How do you grip a surface that sets charged carboxylates right beside greasy side chains? That was the problem posed by this site on a response regulator receiver domain-containing protein from Haloferacaceae. Its helices offered glutamates, which need polar partners when they lose water, next to alanines, a methionine and a tryptophan, which favor nonpolar cover.

The target sequence: MAEDPPTVLVVEDEEAVVEAYAMWLSDVADVRTATGGREALQLVDGDVDAVLLDRRMPDLSGDETLAEIRERGFDCRVAMVTAVDPAVDVDGVNASFDTYLTKPVTKEEIVDAVGELLERPIRDGADGG

The starting binder, a 121-residue nanobody: QVQLQESGGGLVQPGGSLRLSCAASGRLSSNYAASWFRQAPGKEREFVAVAGSGSGGTFYADSVQGRFTVSRDDAKNTVYLQMNSLKPEDTAVYYCAILERSESYTIKVYWGQGTQVTVSA

This is the structural model for those sequences.
Amino acid sequence: MAEDPPTVLVVEDEEAVVEAYAMWLSDVADVRTATGGREALQLVDGDVDAVLLDRRMPDLSGDETLAEIRERGFDCRVAMVTAVDPAVDVDGVNASFDTYLTKPVTKEEIVDAVGELLERPIRDGADGG
Amino acid sequence: QVQLQESGGGLVQPGGSLRLSCAASGRLSSNYAASWFRQAPGKEREFVAVAGSGSGGTFYADSVQGRFTVSRDDAKNTVYLQMNSLKPEDTAVYYCAILERSESYTIKVYWGQGTQVTVSA
């Protein structure tokens, strides 16, 4: 039997970008969208399986948002979406994301990243959906 | 409930132009994104362009950047895709899609039925 679609929260401060990501995932996931870290914190809950989190946002950074998600006890999987390689991790284990994506990203990269993050295939489901 | 109807597809020679329209009927919330996708035979549906909600700008797939322009006329509830410098690789069924965010911040995506664009000599 096909698995239930995951719930994915997409967080990105540019409207067209977050909306593109959401549309790309809409065939394979139940998507929630936020355009800032504070809004993301209103939308994260125990039903969210994965978060795609922009690192640089003006209200609350992705790093700060992730720290608060973990402070609240949520263990959803997090992929950080960033314009630069996060090679250096200043306090890595305390604010670590599970993986990262480097901008610019494609639909395929976003969908594949969610599958890898959740350790299951979602793009083509076992039944070709 | 929102229904979408694409028009403007057809047969065009390489290097030519077409303008697709997508008319939305029904009531949309005040804040929606409008987008175009396409699907060639035997391939997955791929993203083409989006005109973001509010003053959110536009975003394009690399394969069409600089050749295609998405726009919208909110007074007419119509979305457009201007396609210039068309190539055989652009041959596909083009779908309009509207993203609407609910009060619970979840999304709904509405899809049109598609319009065929064929680029060949």

All structures and binding changes here came from computer prediction, and none was measured in the lab. Numbering runs sequentially along each chain rather than by an antibody scheme.

In the starting model, the binder's F37, F47, F59 and L99 covered a patch formed by target A16, A20, M23 and W24. In CDR2, S53 hydrogen-bonded to target E15 and E19, while CDR3 reached a neighboring strand. A script chose each round's substitutions and applied them to the parent, meaning the best design so far.

## Round 1: G56Y

The G56Y variant, set against the parent, was predicted to be a far weaker binder. G56 in CDR2 had only grazed target E15 and A16, and with tyrosine there, no reliable complex emerged. Perhaps the loop lacked room for a ring, or needed a backbone shape that glycine adopts easily.

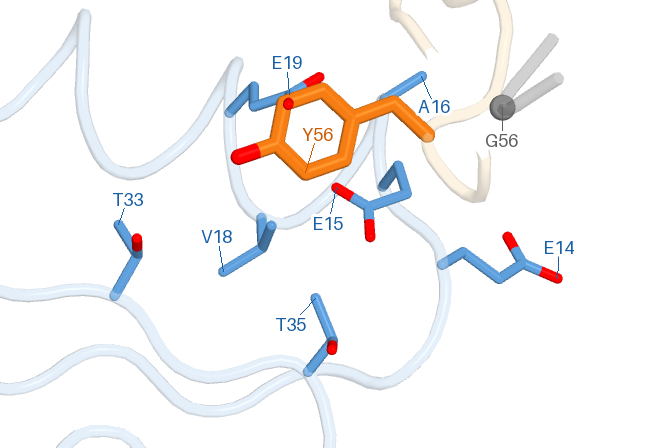
G56Y laid onto the parent's pose near target E15, A16 and E19, with the old residue in gray, the new in orange and the target's in blue. These views use one predicted model apiece and draw its polar contacts as dashes; the description keeps to bonds found in a majority of the models.

## Round 2: S53G+I98V

The S53G+I98V variant's modelled grip was far looser than before, and its position on the target became uncertain. Glycine removed the hydroxyl that had bonded to target E15 and E19, while valine shortened a CDR3 residue that only brushed target M23. Leaving the glutamates without a partner was a plausible cost, but the two substitutions were not separated.

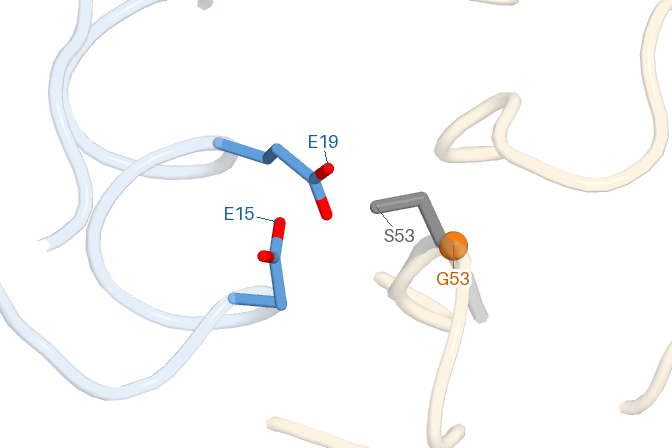
S53G laid onto the parent's pose, beside target E15 and E19.

## Round 3: S53H

Under S53H, predicted binding was far worse. This time the serine alone had changed, and that was enough to leave no convincing bound arrangement. Histidine can donate hydrogen bonds too, but its ring probably could not reach target E15 and E19 with the geometry of a compact hydroxyl.

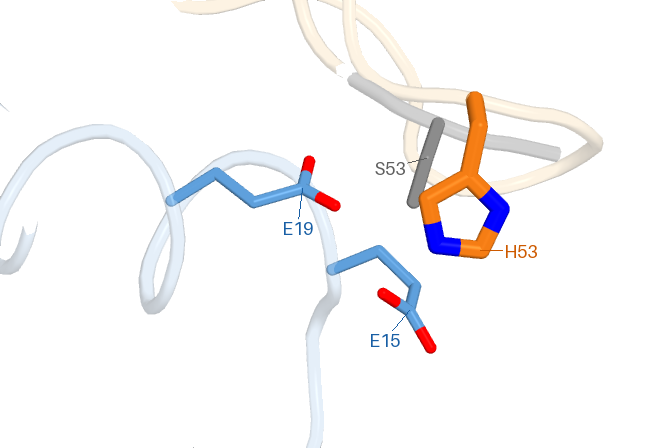
S53H laid onto the parent's pose, beside target E15 and E19.

## Round 4: S53V+I107S

The binder carrying S53V+I107S fell far short of the parent in computed binding and could not be placed with confidence. Valine offered target E15 and E19 no hydroxyl, and serine removed the hydrocarbon that CDR3's I107 had rested against target A22 and V31. Either loss could have mattered.

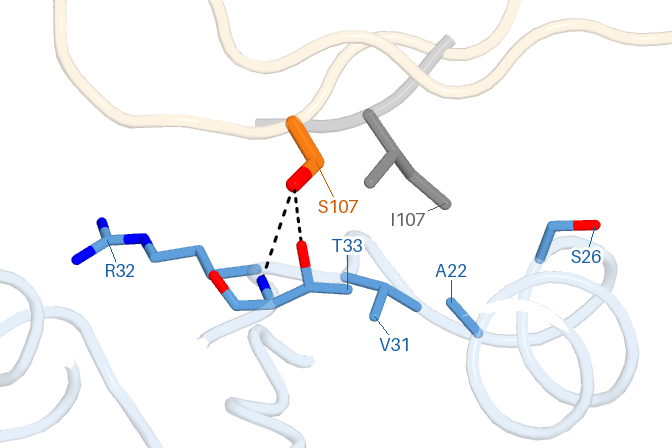
I107S, with target A22, S26 and V31 to T33.

## Round 5: S35K+G52Y

The S35K+G52Y variant was expected to bind much less tightly than the parent. S35 in CDR1 had sat against target M23, and G52 in CDR2 had lain at the edge of target A16 and E19. No dependable complex remained to inspect, so crowding, or a charge forced against the methionine, was only an inference.

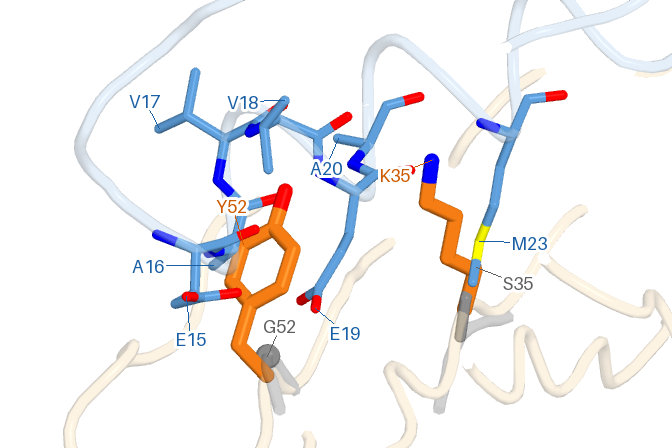
S35K+G52Y laid onto the parent's pose, near target A16, E19 and M23.

## Round 6: A97V+Y105T

A97V+Y105T was strongly unfavorable for predicted binding. Within CDR3, A97 had made no lasting target contact, while Y105 had leaned on target L43. The variant had no well-defined placement. Losing the ring was one possible cause, but a branched side chain at either position might also have distorted the loop.

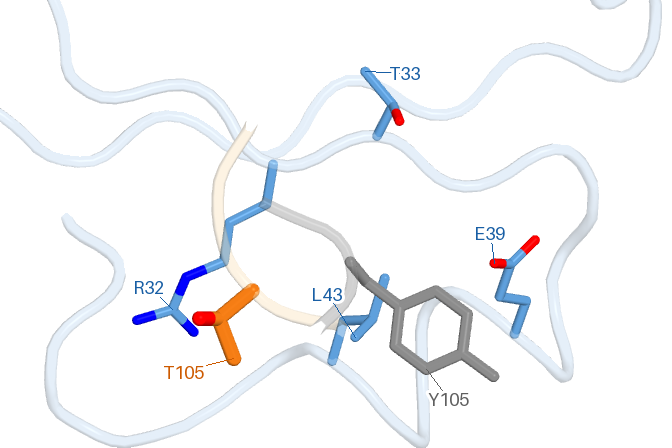
Y105T, with target R32, T33, E39 and L43.

## Round 7: A33I+S35W

The A33I+S35W variant was a far weaker binder than the parent in the prediction. These small CDR1 residues had fitted against target E19 and M23, respectively, and enlarging both left no credible complex. Tryptophan often suits methionine, so I suspect the trouble was space. The starting design remained the parent.

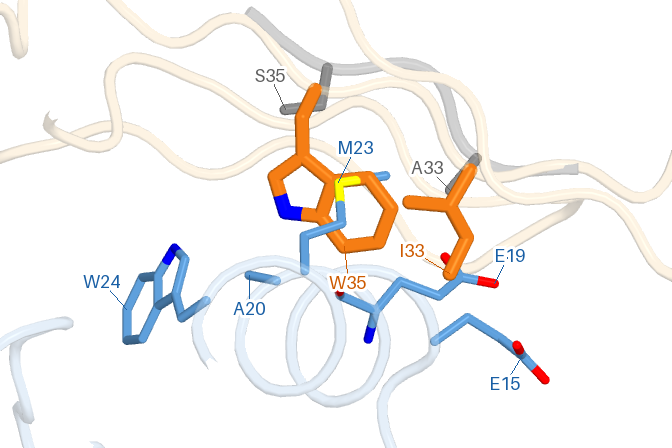
A33I+S35W laid onto the parent's pose, near target E19, M23 and W24.

## Round 8: Y105G

The Y105G variant's predicted grip was tighter than before, and it became the parent. The tyrosine's contact with target L43 gave way to a hydrogen bond between the backbones of binder G105 and target T33. Glycine's flexibility probably let CDR3 settle along the target strand. The ring was therefore dispensable, which suggested that round 6 had suffered from the incoming threonine, from A97V, or from both.

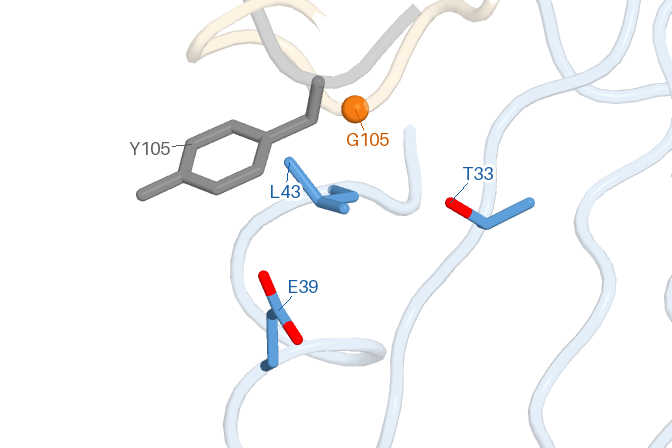
Y105G, with target T33, E39 and L43.

## Round 9: G52S

Under G52S, computed binding was essentially unaffected. Where glycine had made only glancing contact, serine hydrogen-bonded to target E15 and E19 and nestled against E15 and A16. But binder S53 lost its bonds to target E19, so the gain and loss apparently cancelled. The substitution was not kept in this round.

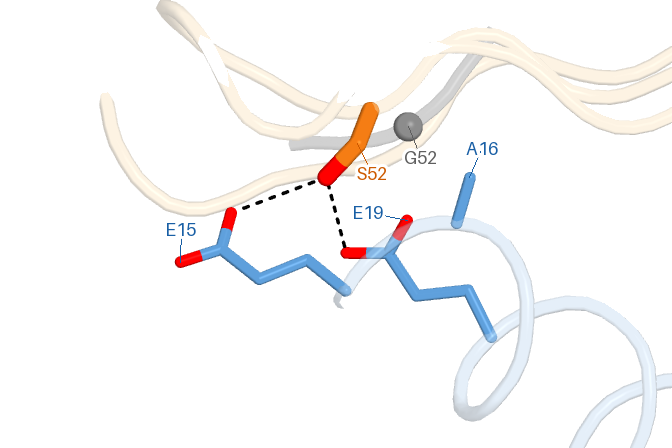
G52S, with target E15, A16 and E19.

## Round 10: F59Y+R101Q

The binder carrying F59Y+R101Q greatly underperformed the parent in modelled binding. In CDR2, F59 had covered target A20 and W24, whereas tyrosine covered A16, V17 and A20. In CDR3, glutamine preserved R101's hydrogen bonds to target T33, but lost the packing there and the salt bridge to target E39. The missing charge, the lost aromatic contact, or both could explain the drop.

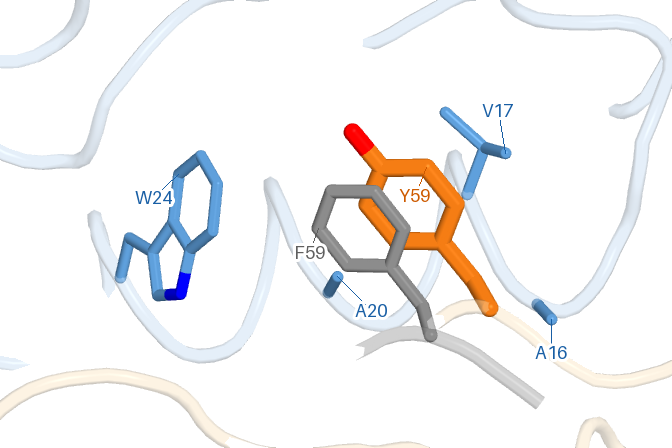
F59Y, with target A16, V17, A20 and W24.

## Round 11: G54S+T106I

The G54S+T106I variant was expected to bind less tightly than the parent. Binder position 54 went from skimming target E15 to hydrogen-bonding with it, and binder S53 gained a bond to the same glutamate. Position 106 in CDR3 stayed on the fringe of target V31 and R32. These contacts did not explain the decline, and extra hydrogen bonds were evidently no guarantee of improvement.

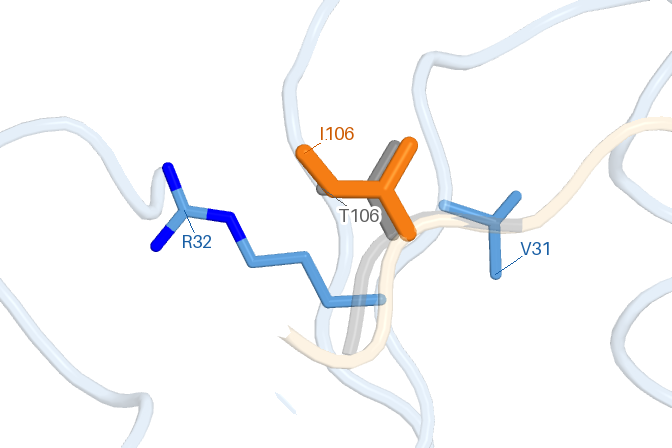
T106I, with target V31 and R32.

## Round 12: G52K+T106G

G52K+T106G was highly unfavorable for computed binding, with no trustworthy complex. Both binder positions had touched the target only lightly. Lysine might seem a natural partner for target E19, but it may have been too large here, as tyrosine may have been in round 5. A second consecutive glycine could also have made CDR3 too floppy.

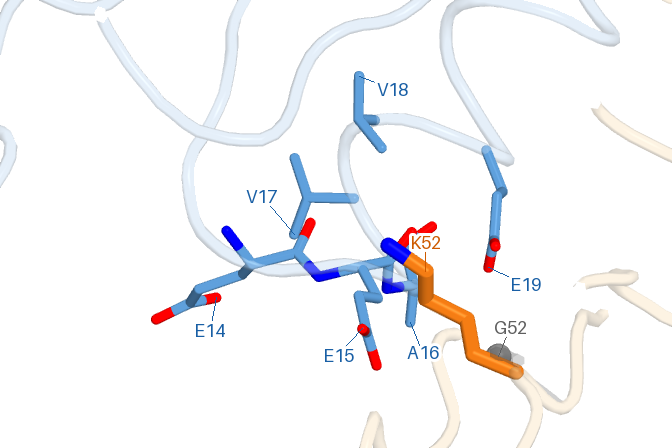
G52K laid onto the parent's pose, near target E14 to E19.

## Round 13: S29P+T106S

The S29P+T106S variant, set against the parent, was predicted to be a stronger binder, and both substitutions were carried forward. Position 29 in CDR1 had no persistent target contact before or after, and S106, like the threonine, only brushed target V31 and R32. The contacts offered no explanation, though either substitution might have favored a useful loop shape.

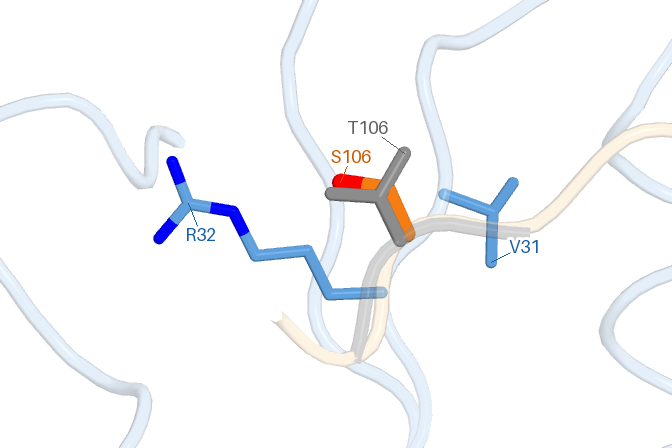
T106S, with target V31 and R32.

## Round 14: G56F+I107H

The G56F+I107H variant's modelled grip was far looser than before, and its placement was unreliable. Binder I107 had lain against target A22, V31 and T33, with a backbone hydrogen bond to V31. A polar ring may have suited that spot poorly, while phenylalanine put an aromatic at binder position 56, where tyrosine alone had been costly.

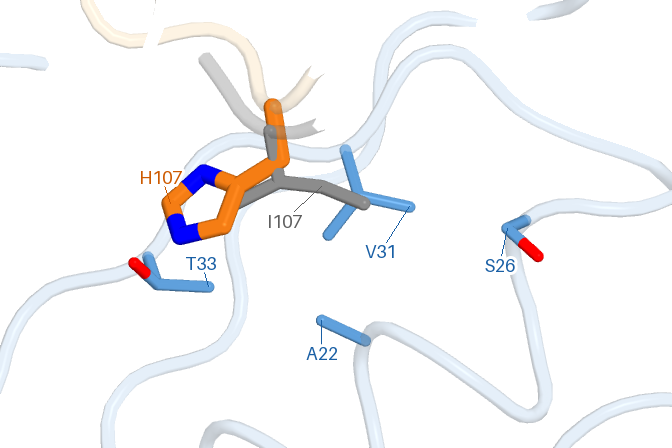
I107H, with target A22, S26, V31 and T33.

## Round 15: G52S+S104D

Under G52S+S104D, predicted binding was better, and both substitutions were kept. Binder S52 again bonded to target E15 and E19 as S53 released E19, and binder R101 lost its packing against target T33. In CDR3, D104 hardly touched target R32 and L43, just like the serine before it. Attraction between aspartate and that arginine was plausible, particularly as G52S alone had been neutral. But that test used an earlier parent, so S104D could not take sole credit.

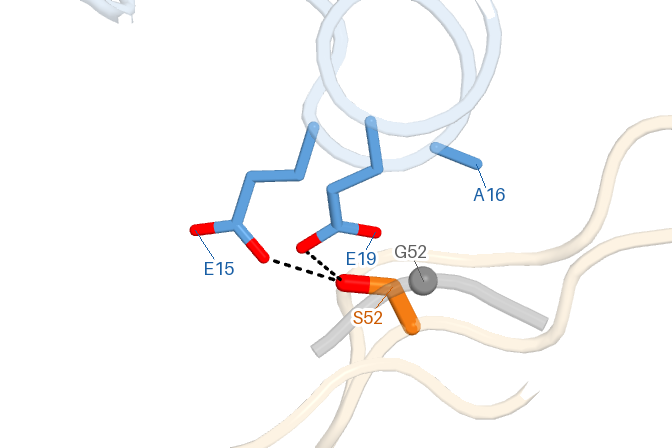
G52S, with target E15, A16 and E19.

## What this target wants

The best design carried S29P+G52S+S104D+Y105G+T106S. It was predicted to bind far better than the start, with a confidently modelled interface.

Its sequence: QVQLQESGGGLVQPGGSLRLSCAASGRLPSNYAASWFRQAPGKEREFVAVASSGSGGTFYADSVQGRFTVSRDDAKNTVYLQMNSLKPEDTAVYYCAILERSEDGSIKVYWGQGTQVTVSA

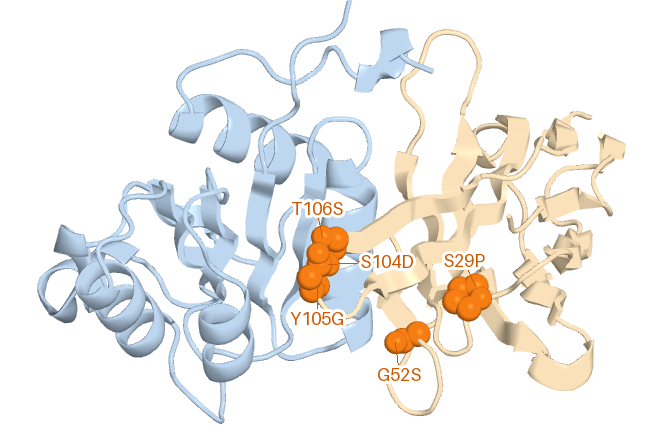
The whole final complex, with the target pale blue, the binder pale orange and side chains that differ from the start as orange spheres.

The predictions favored three features. The first was nonpolar cover for target A16, A20, M23 and W24, supplied by binder F37, F47, V50, F59 and L99, with small A33 and S35 alongside. Most of that cover was never varied, so its role was inferred from contacts.

The second was small hydrogen-bond donors facing target E15 and E19: serines at binder positions 52 and 53, with glycine retained at 56.

The third was a CDR3 lying along the target strand. Binder G105 and I107 made backbone bonds to target T33 and V31, the isoleucine's hydrocarbon met target A22 and V31, and positively charged binder R101 paired with target E39.

The predictions disfavored rings at binder positions 53 and 56. On the less certain evidence of paired substitutions, they also argued against bulk at 33, 35 and 52, polar residues at 107, and giving up F59 together with the charge at 101.